Mutating a nanobody against a DinB-like protein

Our target is a DinB-like domain-containing protein from Bacteroidota: MNLVHAPFYQGYVDLVKGDLEEELKHQISEISVLINNIPEEKWNNRYEKGKWSVAQVMQHCIDTERIMAFRALSLARGESAALPGFSENDYAAASEYSRQDKAKMAEEFYHLRKSHLSLFQSMPEKILKKEGEADGHAISISSLWYIIAGHWKHHQKVLKERYF

Our starting nanobody, numbered sequentially along its chain, is this: EVQLLESGGGEVQPGGSLRLSCAASGFTFSSFDMHWYRQAPGKQREWVSTINKKGKIYYAESVKGRFTISRDNAKNTLYLQMSSLRAEDTAVYYCARPDDDFFEDFVWGQGTLVTVKP

Here is the predicted structure of the unmutated complex.
């Protein structure tokens, strides 16, 4: 698979060891189980001063998936303009109003990923190889899907290792 | 506290050379990928080069063959050797380390100015 992305995404991409489609599918149940197992009293915990709460980490993962999937859609539809970046910290701060209970967030993730899986499955290999520019870096559509899967895997690991 | 302190910038003639250094403290330097970025006036920061924690090296196409990134884990120092400098290399150069939790987010240094005279 030809993967074009900024070097700092390599850590996420490397976490996807098997078949990408199977990982995207597997994460539906895996992440739902993770969210449901987070104790209510830990939902707003931070492992260190200045770090995000568990709720903020979850919201960040959802926001990032939306943005990466939007980039994948845009490139697949022939968008030629360079796509913008986003500030994770600004998004986390601005999303305070939307961090509801974890059941609602798990439901949002479920529907989001089901929709994105359909989008991914609609893209033949020649579309997945297409490249564009996002946040000042060359990127392939295939890389965006790998980043979605790997970014979630990374943050699941962060939660298990640092918050629990 | 994590700190990154760049040095070595200055004025240079086209075709000249400079060596930038980034002194790191407050974290286990050898455990992190390290990056150089630069920002020309009125432009967005742009990636220049990366050396990962295993020593693998990457360059932006615009600098490949002219810049050499290296690290000295014993001295907690990142380097950028720049040669064959051009006017378009004029920028503030930043050392960057990935955030603890988010590889696409960074802890940045204050930067060091490189000016290549026209």
């Amino acid at each position: 698979m030809n993967l074009v992305h900024a070097p700092f995404y390599q850590g996420y991409v490397d976490l996807v060891k098997g078949d990408l489609e199977e990982e995207l599918k597997h994460q539906i149940s895996e992440i739902s189980v993770l969210i449901n197992n987070i104790p209510e009293e830990k939902w707003n915990n931070r492992y260190e001063k200045g770090k995000w709460s568990v709720a903020q980490v979850m919201q960040h993962c959802i926001d990032t998936e939306r943005i990466m999937a939007f980039r994948a859609l845009s490139l697949a539809r022939g968008e030629s303009a360079a796509l913008p970046g986003f500030s994770e910290n600004d998004y986390a701060a601005a999303s305070e109003y939307s961090r509801q209970d974890k059941a609602k967030m798990a439901e949002e993730f479920y529907h989001l990923r089901k929709s994105h899986l359909s989008l991914f499955q609609s893209m033949p290999e020649k579309i997945l190889k297409k490249e564009g520019e996002a946040d000042g870096h060359a990127i392939s559509i295939s890389s965006l899907w790998y980043i979605i899967a790997g970014h979630w895997k990374h943050h699941q690991k962060v939660l298990k290792e640092r918050y629990f | 506290e994590v700190q990154l302190l760049e040095s070595g910038g200055g004025e240079v003639q086209p075709g000249g050379s400079l060596r930038l250094s980034c002194a790191a403290s407050g974290f286990t330097f050898s455990s992190f990928d390290m990056h150089w970025y630069r920002q020309a006036p009125g432009k967005q920061r742009e990636w220049v080069s990366t050396i990962n924690k295993k020593g693998k090296i990457y360059y932006a196409e615009s600098v490949k063959g002219r810049f050499t990134i290296s690290r000295d884990n014993a001295k907690n120092t990142l380097y950028l050797q720049m040669s064959s400098l051009r006017a378009e290399d004029t920028a503030v150069y930043y050392c960057a380390r990935p955030d603890d939790d988010f590889f696409e987010d960074f802890v940045w240094g204050q930067g060091t100015l490189v000016t290549v005279k026209p």

All the structures and binding outcomes here come from computed predictions of the interface, not from measurements.

We begin with Y58W, in the nanobody's CDR2, and this mutation is expected to enhance affinity. The tyrosine rests against P7, in a helix of the target, and so does the tryptophan. Proline rings sit well on aromatic faces, so the broader indole may simply offer a better surface. We keep it, and this variant becomes the current lead, the design each new step is built on and compared with.

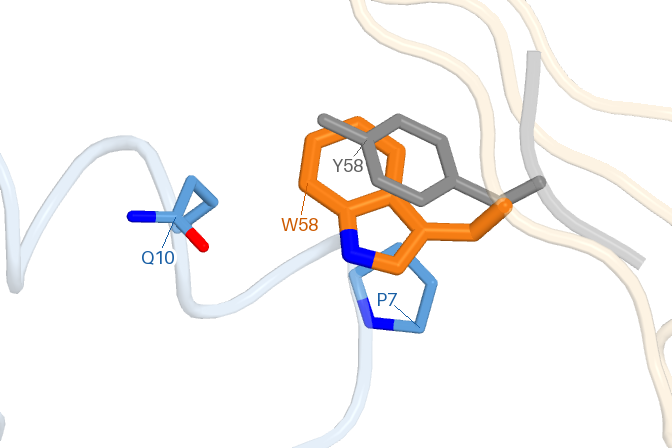
Y58W beside target P7 and Q10, with the old side chain in gray, the new one in orange and the target's residues in blue. Only one of the repeated predictions is pictured each time, with dashes for its possible hydrogen bonds; the text follows the consensus of the predictions, so the two can differ.

Next comes F102T, in CDR3, which is predicted to be advantageous. The phenylalanine presses against the target's W52, H60 and H155, whereas the threonine only grazes those residues, along with Y12 and H154. Less contact does not by itself explain a gain, though the ring may have been crowding this spot. T102 joins the current lead.

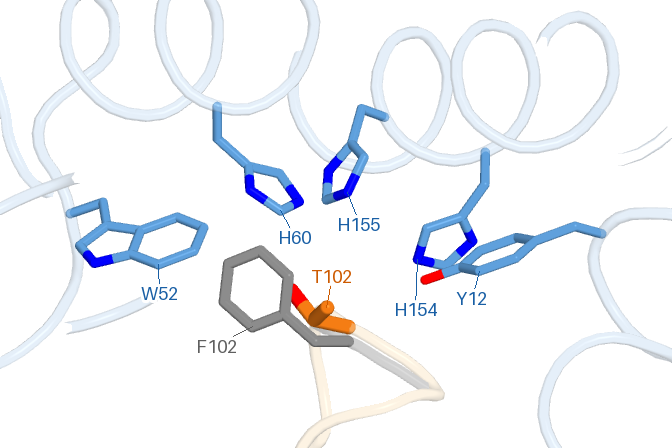
F102T among target Y12, W52, H60, H154 and H155.

Further along CDR3 we try D105T, and it is expected to help. The aspartate puts a negative charge close to the target's E88, which is also negative. Threonine is neutral and lies against E88, so relief of that repulsion is a likely reason, even though the nanobody's E104 loses its own packing there. We carry T105 forward.

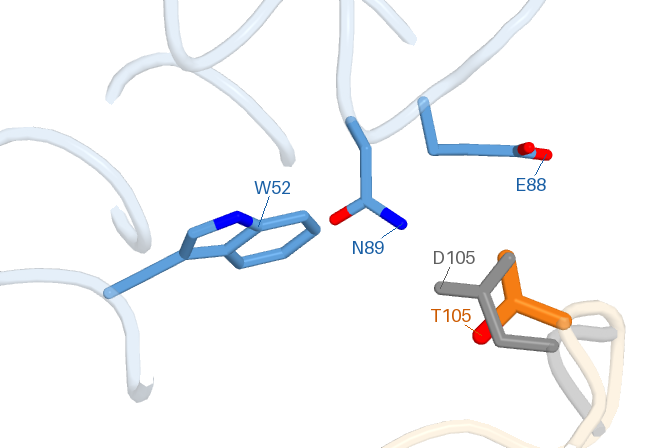
D105T near target W52, E88 and N89.

At the same position, T105N is predicted to be tolerated, with little change either way. Asparagine leans on the target's E88 much as threonine does, which fits the idea that a small, uncharged side chain is enough here. The current lead keeps its threonine.

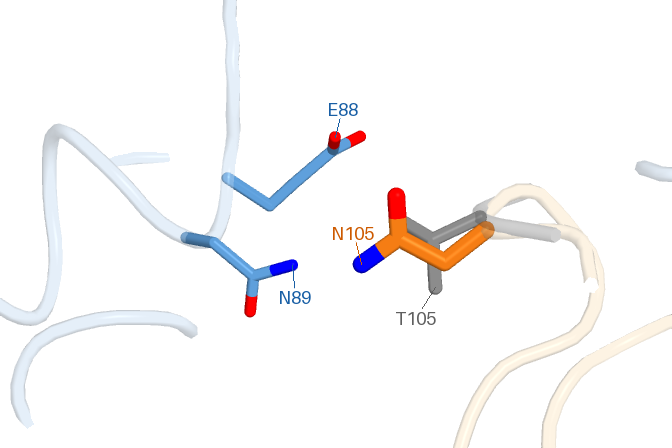
T105N next to target E88 and N89.

Now take D101I, also in CDR3. This variant is expected to be a weaker binder. The aspartate forms a salt bridge with the target's R162, hydrogen bonds to Y47, and fits against Y47 and V158. Isoleucine keeps the backbone hydrogen bond to target H154 and touches Y47 and W52, while the nanobody's T102 settles against target H60. But a hydrocarbon side chain can make neither of the aspartate's polar links, and the new packing apparently does not repay their loss. D101 stays.

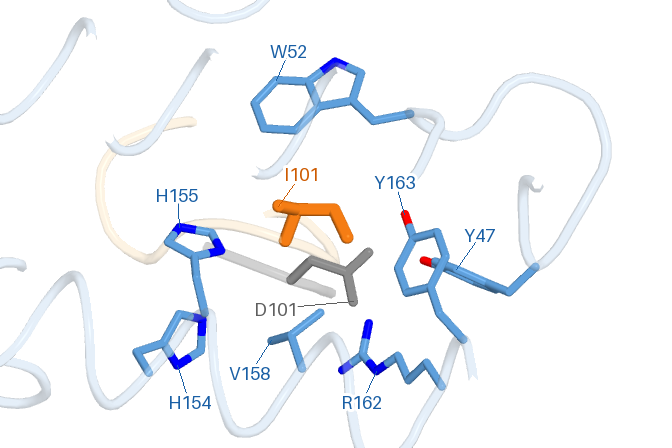
D101I with target Y47, W52, H154, V158 and R162 around it.

Our next step is F106Y, in CDR3, and it is expected to reduce affinity sharply. Phenylalanine sits snugly on the target's F8, but tyrosine hardly meets it, and a new contact between the nanobody's W58 and target Q10 does not compensate. The only chemical difference is a hydroxyl, so perhaps there is no room for a polar tip and the ring has to shift. We keep F106.

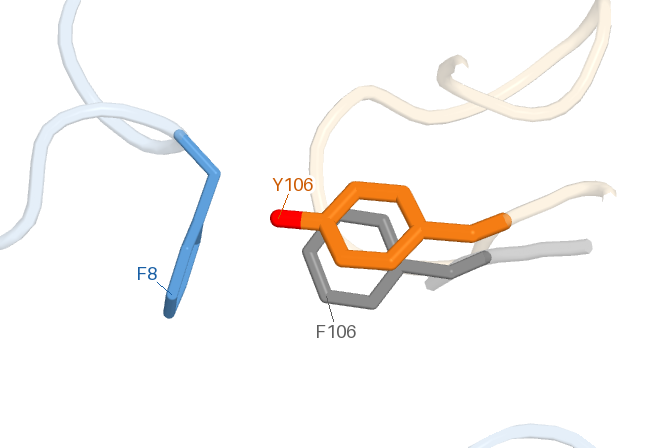
F106Y beside target F8.

Shortening a CDR3 side chain with E104D is expected to hurt. The glutamate lies against the target's F8 and Y12 and hydrogen bonds to Y12. Aspartate does the same and adds a contact with Y9, and both acids sit near the negative charge of target E88. These contacts give no clear reason for the decline. The current lead is unchanged.

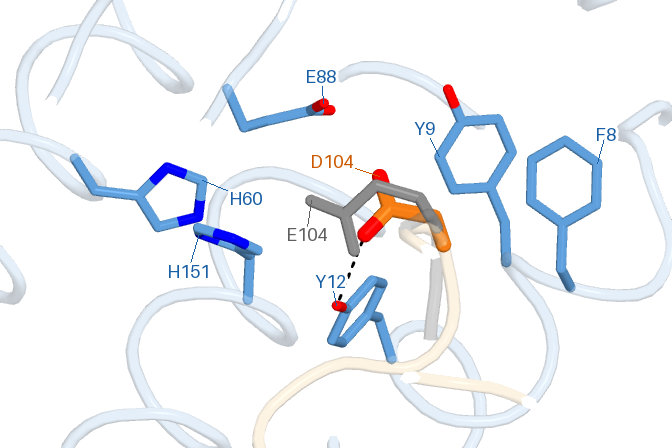
E104D among target F8, Y9, Y12, E88 and H151.

One residue earlier, F103W gives a variant that is expected to be a stronger binder. Both rings nestle against the target's helical residues G11, Y12 and H154, and the backbone hydrogen bond to Y12 persists. Next door, the nanobody's E104 regains its packing against target E88. Glycine leaves an open patch on a helix, and the larger ring plausibly covers it more fully. W103 goes into the current lead.

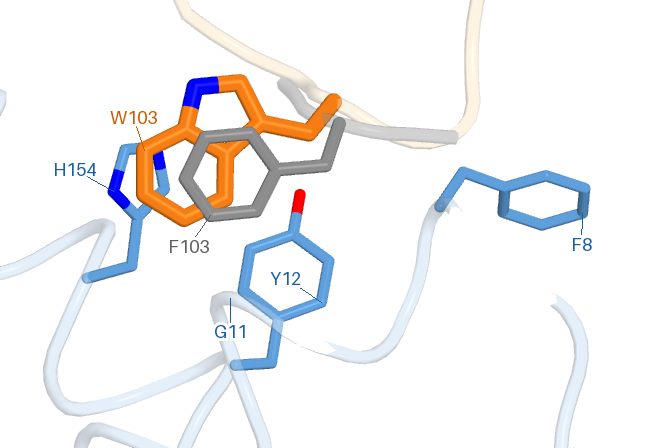
F103W with target F8, G11, Y12 and H154.

We turn to D99Y, in CDR3, which is predicted to be severely damaging. The aspartate has no lasting contact with the target. Tyrosine gains a hydrogen bond to target N89, and the nanobody's T102 picks up target W52 and H60. But look at the neighbor: the nanobody's D100 loses both its salt bridge to target K51 and its backbone hydrogen bond to R162. D99 may therefore help shape the loop without touching the target itself, and we leave it in place.

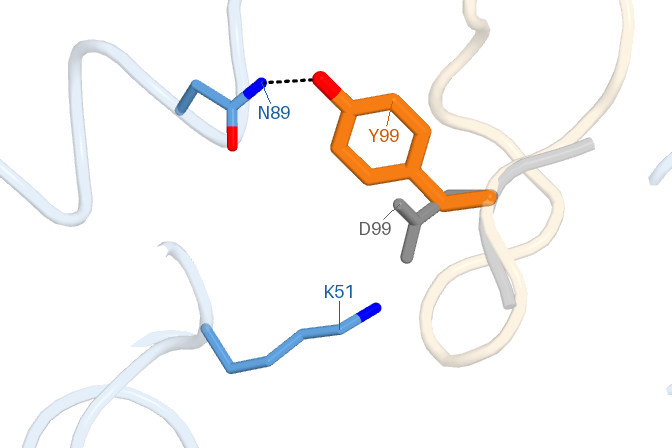
D99Y near target K51 and N89.

What about W103R? It is expected to reduce affinity greatly. Arginine keeps the contacts with the target's G11 and Y12, including the backbone hydrogen bond, but gives up H154. The nanobody's E104 also stops packing against target E88, although T102 gains a contact with target W52. A flexible, charged chain seems a poor substitute for a broad, flat ring, so the tryptophan remains.

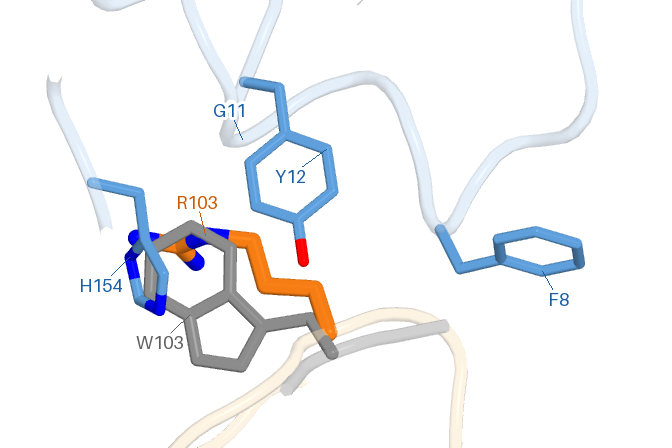
W103R alongside target F8, G11, Y12 and H154.

With E104P, the nanobody is expected to be a far weaker binder. In the current lead, the glutamate touches the target's F8, Y12 and E88 and hydrogen bonds to Y12 and H151. The proline variant cannot be placed reliably on the target, so we have no new contacts to read. Proline lacks the carboxylate and constrains the backbone, and either could matter. We stay with glutamate.

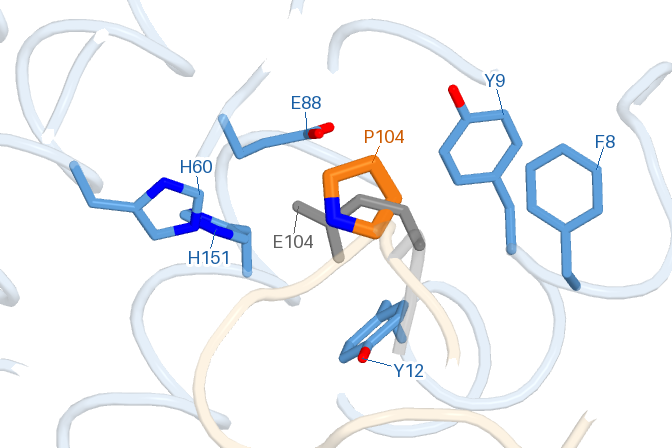
E104P with target F8, Y9, Y12, E88 and H151.

Back in CDR2, W58V is expected to leave affinity about where it is. Tryptophan lies on the target's P7, while valine only brushes it. That should make us cautious about the first step: if contact with P7 were the whole story, we would expect a penalty here. The contacts do not fully explain this position, and the current lead retains W58.

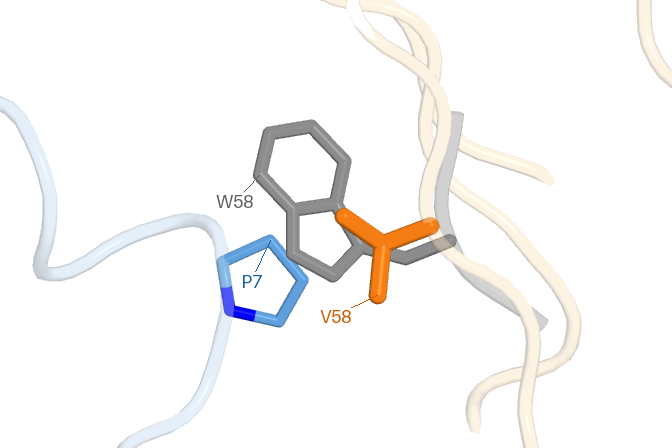
W58V beside target P7.

Returning to CDR3, we make T105H, which is predicted to be damaging. Histidine trades the threonine's packing against target E88 for a hydrogen bond to N89, and the nanobody's E104 loses its packing on E88 as well. Since threonine and asparagine fare alike, the ring may be too bulky to sit as they do. T105 stays.

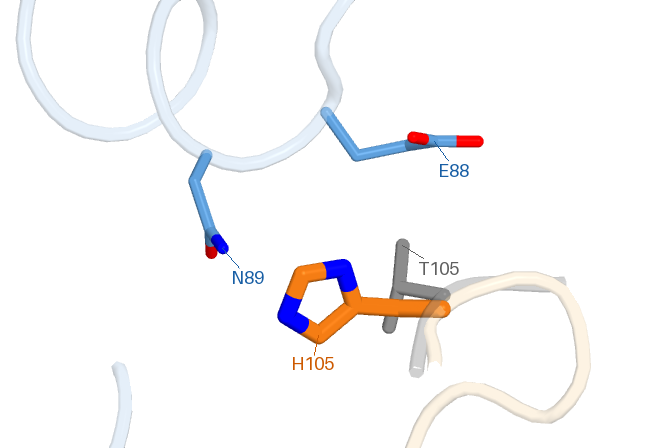
T105H next to target E88 and N89.

Here is E104D again, this time with W103 beside it, and it is expected to reduce affinity. Aspartate keeps the target's F8 and Y12 and adds Y9, but it lacks the hydrogen bond to H151 and the packing against E88, whose like charge remains close. Shorter reach is a reasonable guess, though H151 cannot be the whole explanation, because the earlier comparison shows a decline without that bond at stake. We set the mutation aside.

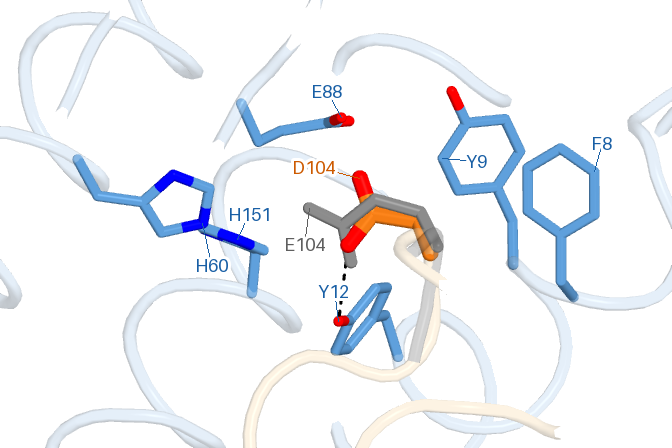
E104D in the W103 background, among target F8, Y9, Y12, E88 and H151.

An aromatic ring at the same place, E104F, is expected to hurt a great deal. As with proline, the model yields no trustworthy arrangement of the complex. Phenylalanine cannot supply the glutamate's hydrogen bonds to target Y12 and H151, and its bulk may not fit, but that is inference from chemistry alone. The current lead stands.

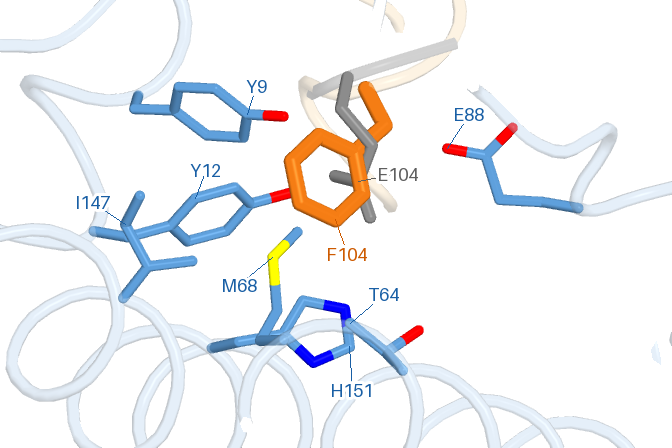
E104F with target Y9, Y12, T64, M68, E88, I147 and H151.

The mutation D99W gives what is expected to be a weaker binder. Where aspartate makes no steady contact, tryptophan reaches the target's W52 and N89, but the nanobody's T105 comes away from target E88. Both aromatics tried at position 99 thus gain contacts while another part of the loop loses its own, which suggests that bulk here disturbs CDR3. We keep D99.

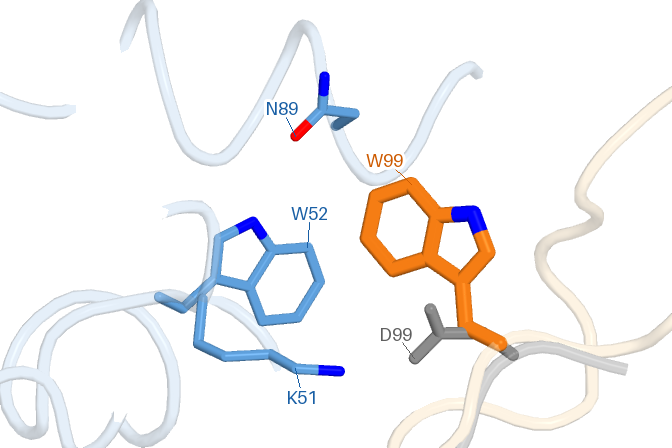
D99W near target K51, W52 and N89.

Now we swap an acid for its amide with D101N, a step predicted to be highly damaging. Asparagine lies against the target's W52 and hydrogen bonds to its backbone. Gone are the aspartate's salt bridge to target R162 and its links to Y47, H154 and V158, and the nanobody's D100 loses its backbone hydrogen bond to R162 too. With nearly the same shape faring so poorly, and isoleucine also falling short, the negative charge appears important. The aspartate is retained.

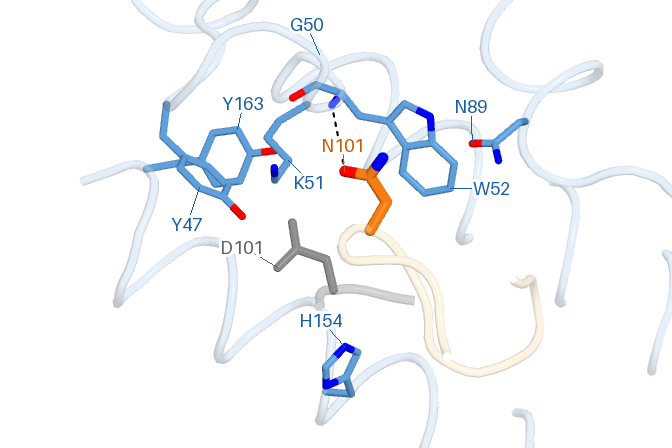
D101N among target Y47, K51, W52 and H154.

Then we try W103H, which is expected to reduce affinity substantially. Histidine holds on to the target's G11 and Y12, and to the backbone hydrogen bond, but no longer reaches H154. As with arginine, the nanobody's E104 loses its packing on target E88 while T102 gains target W52. Phenylalanine and tryptophan both span G11, Y12 and H154, so a large hydrophobic ring seems to suit this patch. W103 stays.

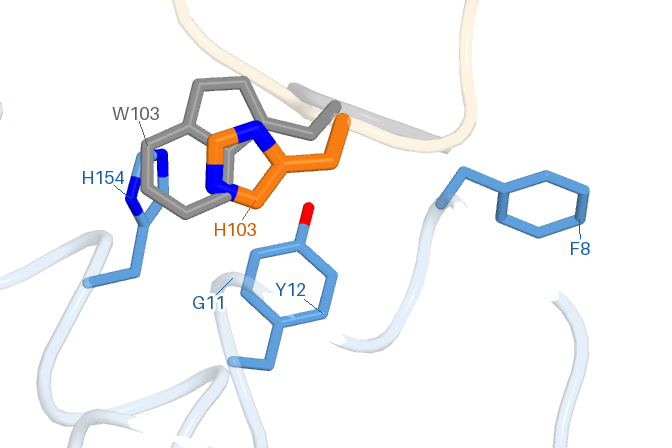
W103H with target F8, G11, Y12 and H154.

The best design of the series carries Y58W/F102T/F103W/D105T. Its interface is modelled with confidence, and it is expected to be a much stronger binder than the starting nanobody.

Here is its sequence: EVQLLESGGGEVQPGGSLRLSCAASGFTFSSFDMHWYRQAPGKQREWVSTINKKGKIWYAESVKGRFTISRDNAKNTLYLQMSSLRAEDTAVYYCARPDDDTWETFVWGQGTLVTVKP

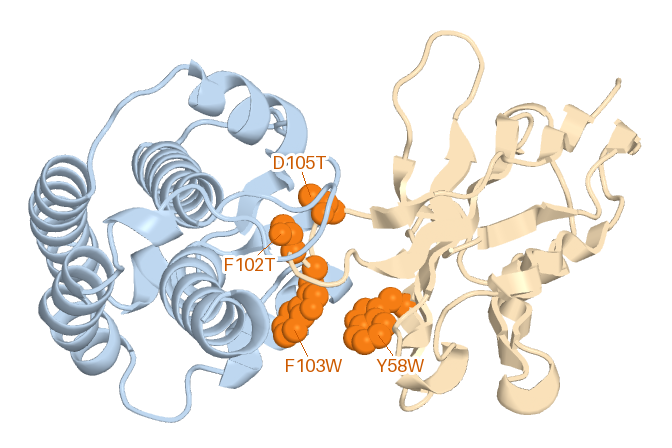
The whole final complex, with the target in pale blue, the nanobody in pale orange and the side chains that differ from the start as orange spheres.

So what does this target want from a binder? The predictions favor an interface carried mainly by CDR3. They favor aspartate at 101 to meet the target's R162 and Y47, with the nanobody's D100 beside it pairing with target K51. At 103 they favor tryptophan, lying across target G11, Y12 and H154; at 104, glutamate, hydrogen bonding to target Y12 and H151; and at 106, phenylalanine against target F8. Small, neutral side chains do well in between, with threonine at 102 and threonine or asparagine at 105. Outside that loop, the nanobody's W47, T50 and W58 gather around target P7, although valine serves about as well at 58.

The predictions disfavor removing the charge at 101, placing arginine or histidine at 103, shortening the glutamate at 104 or replacing it with a ring, and adding a hydroxyl at 106. They also argue against aspartate or histidine at 105, next to the target's E88, and against large aromatics at 99, where a new contact seems to come at the expense of those the loop already makes.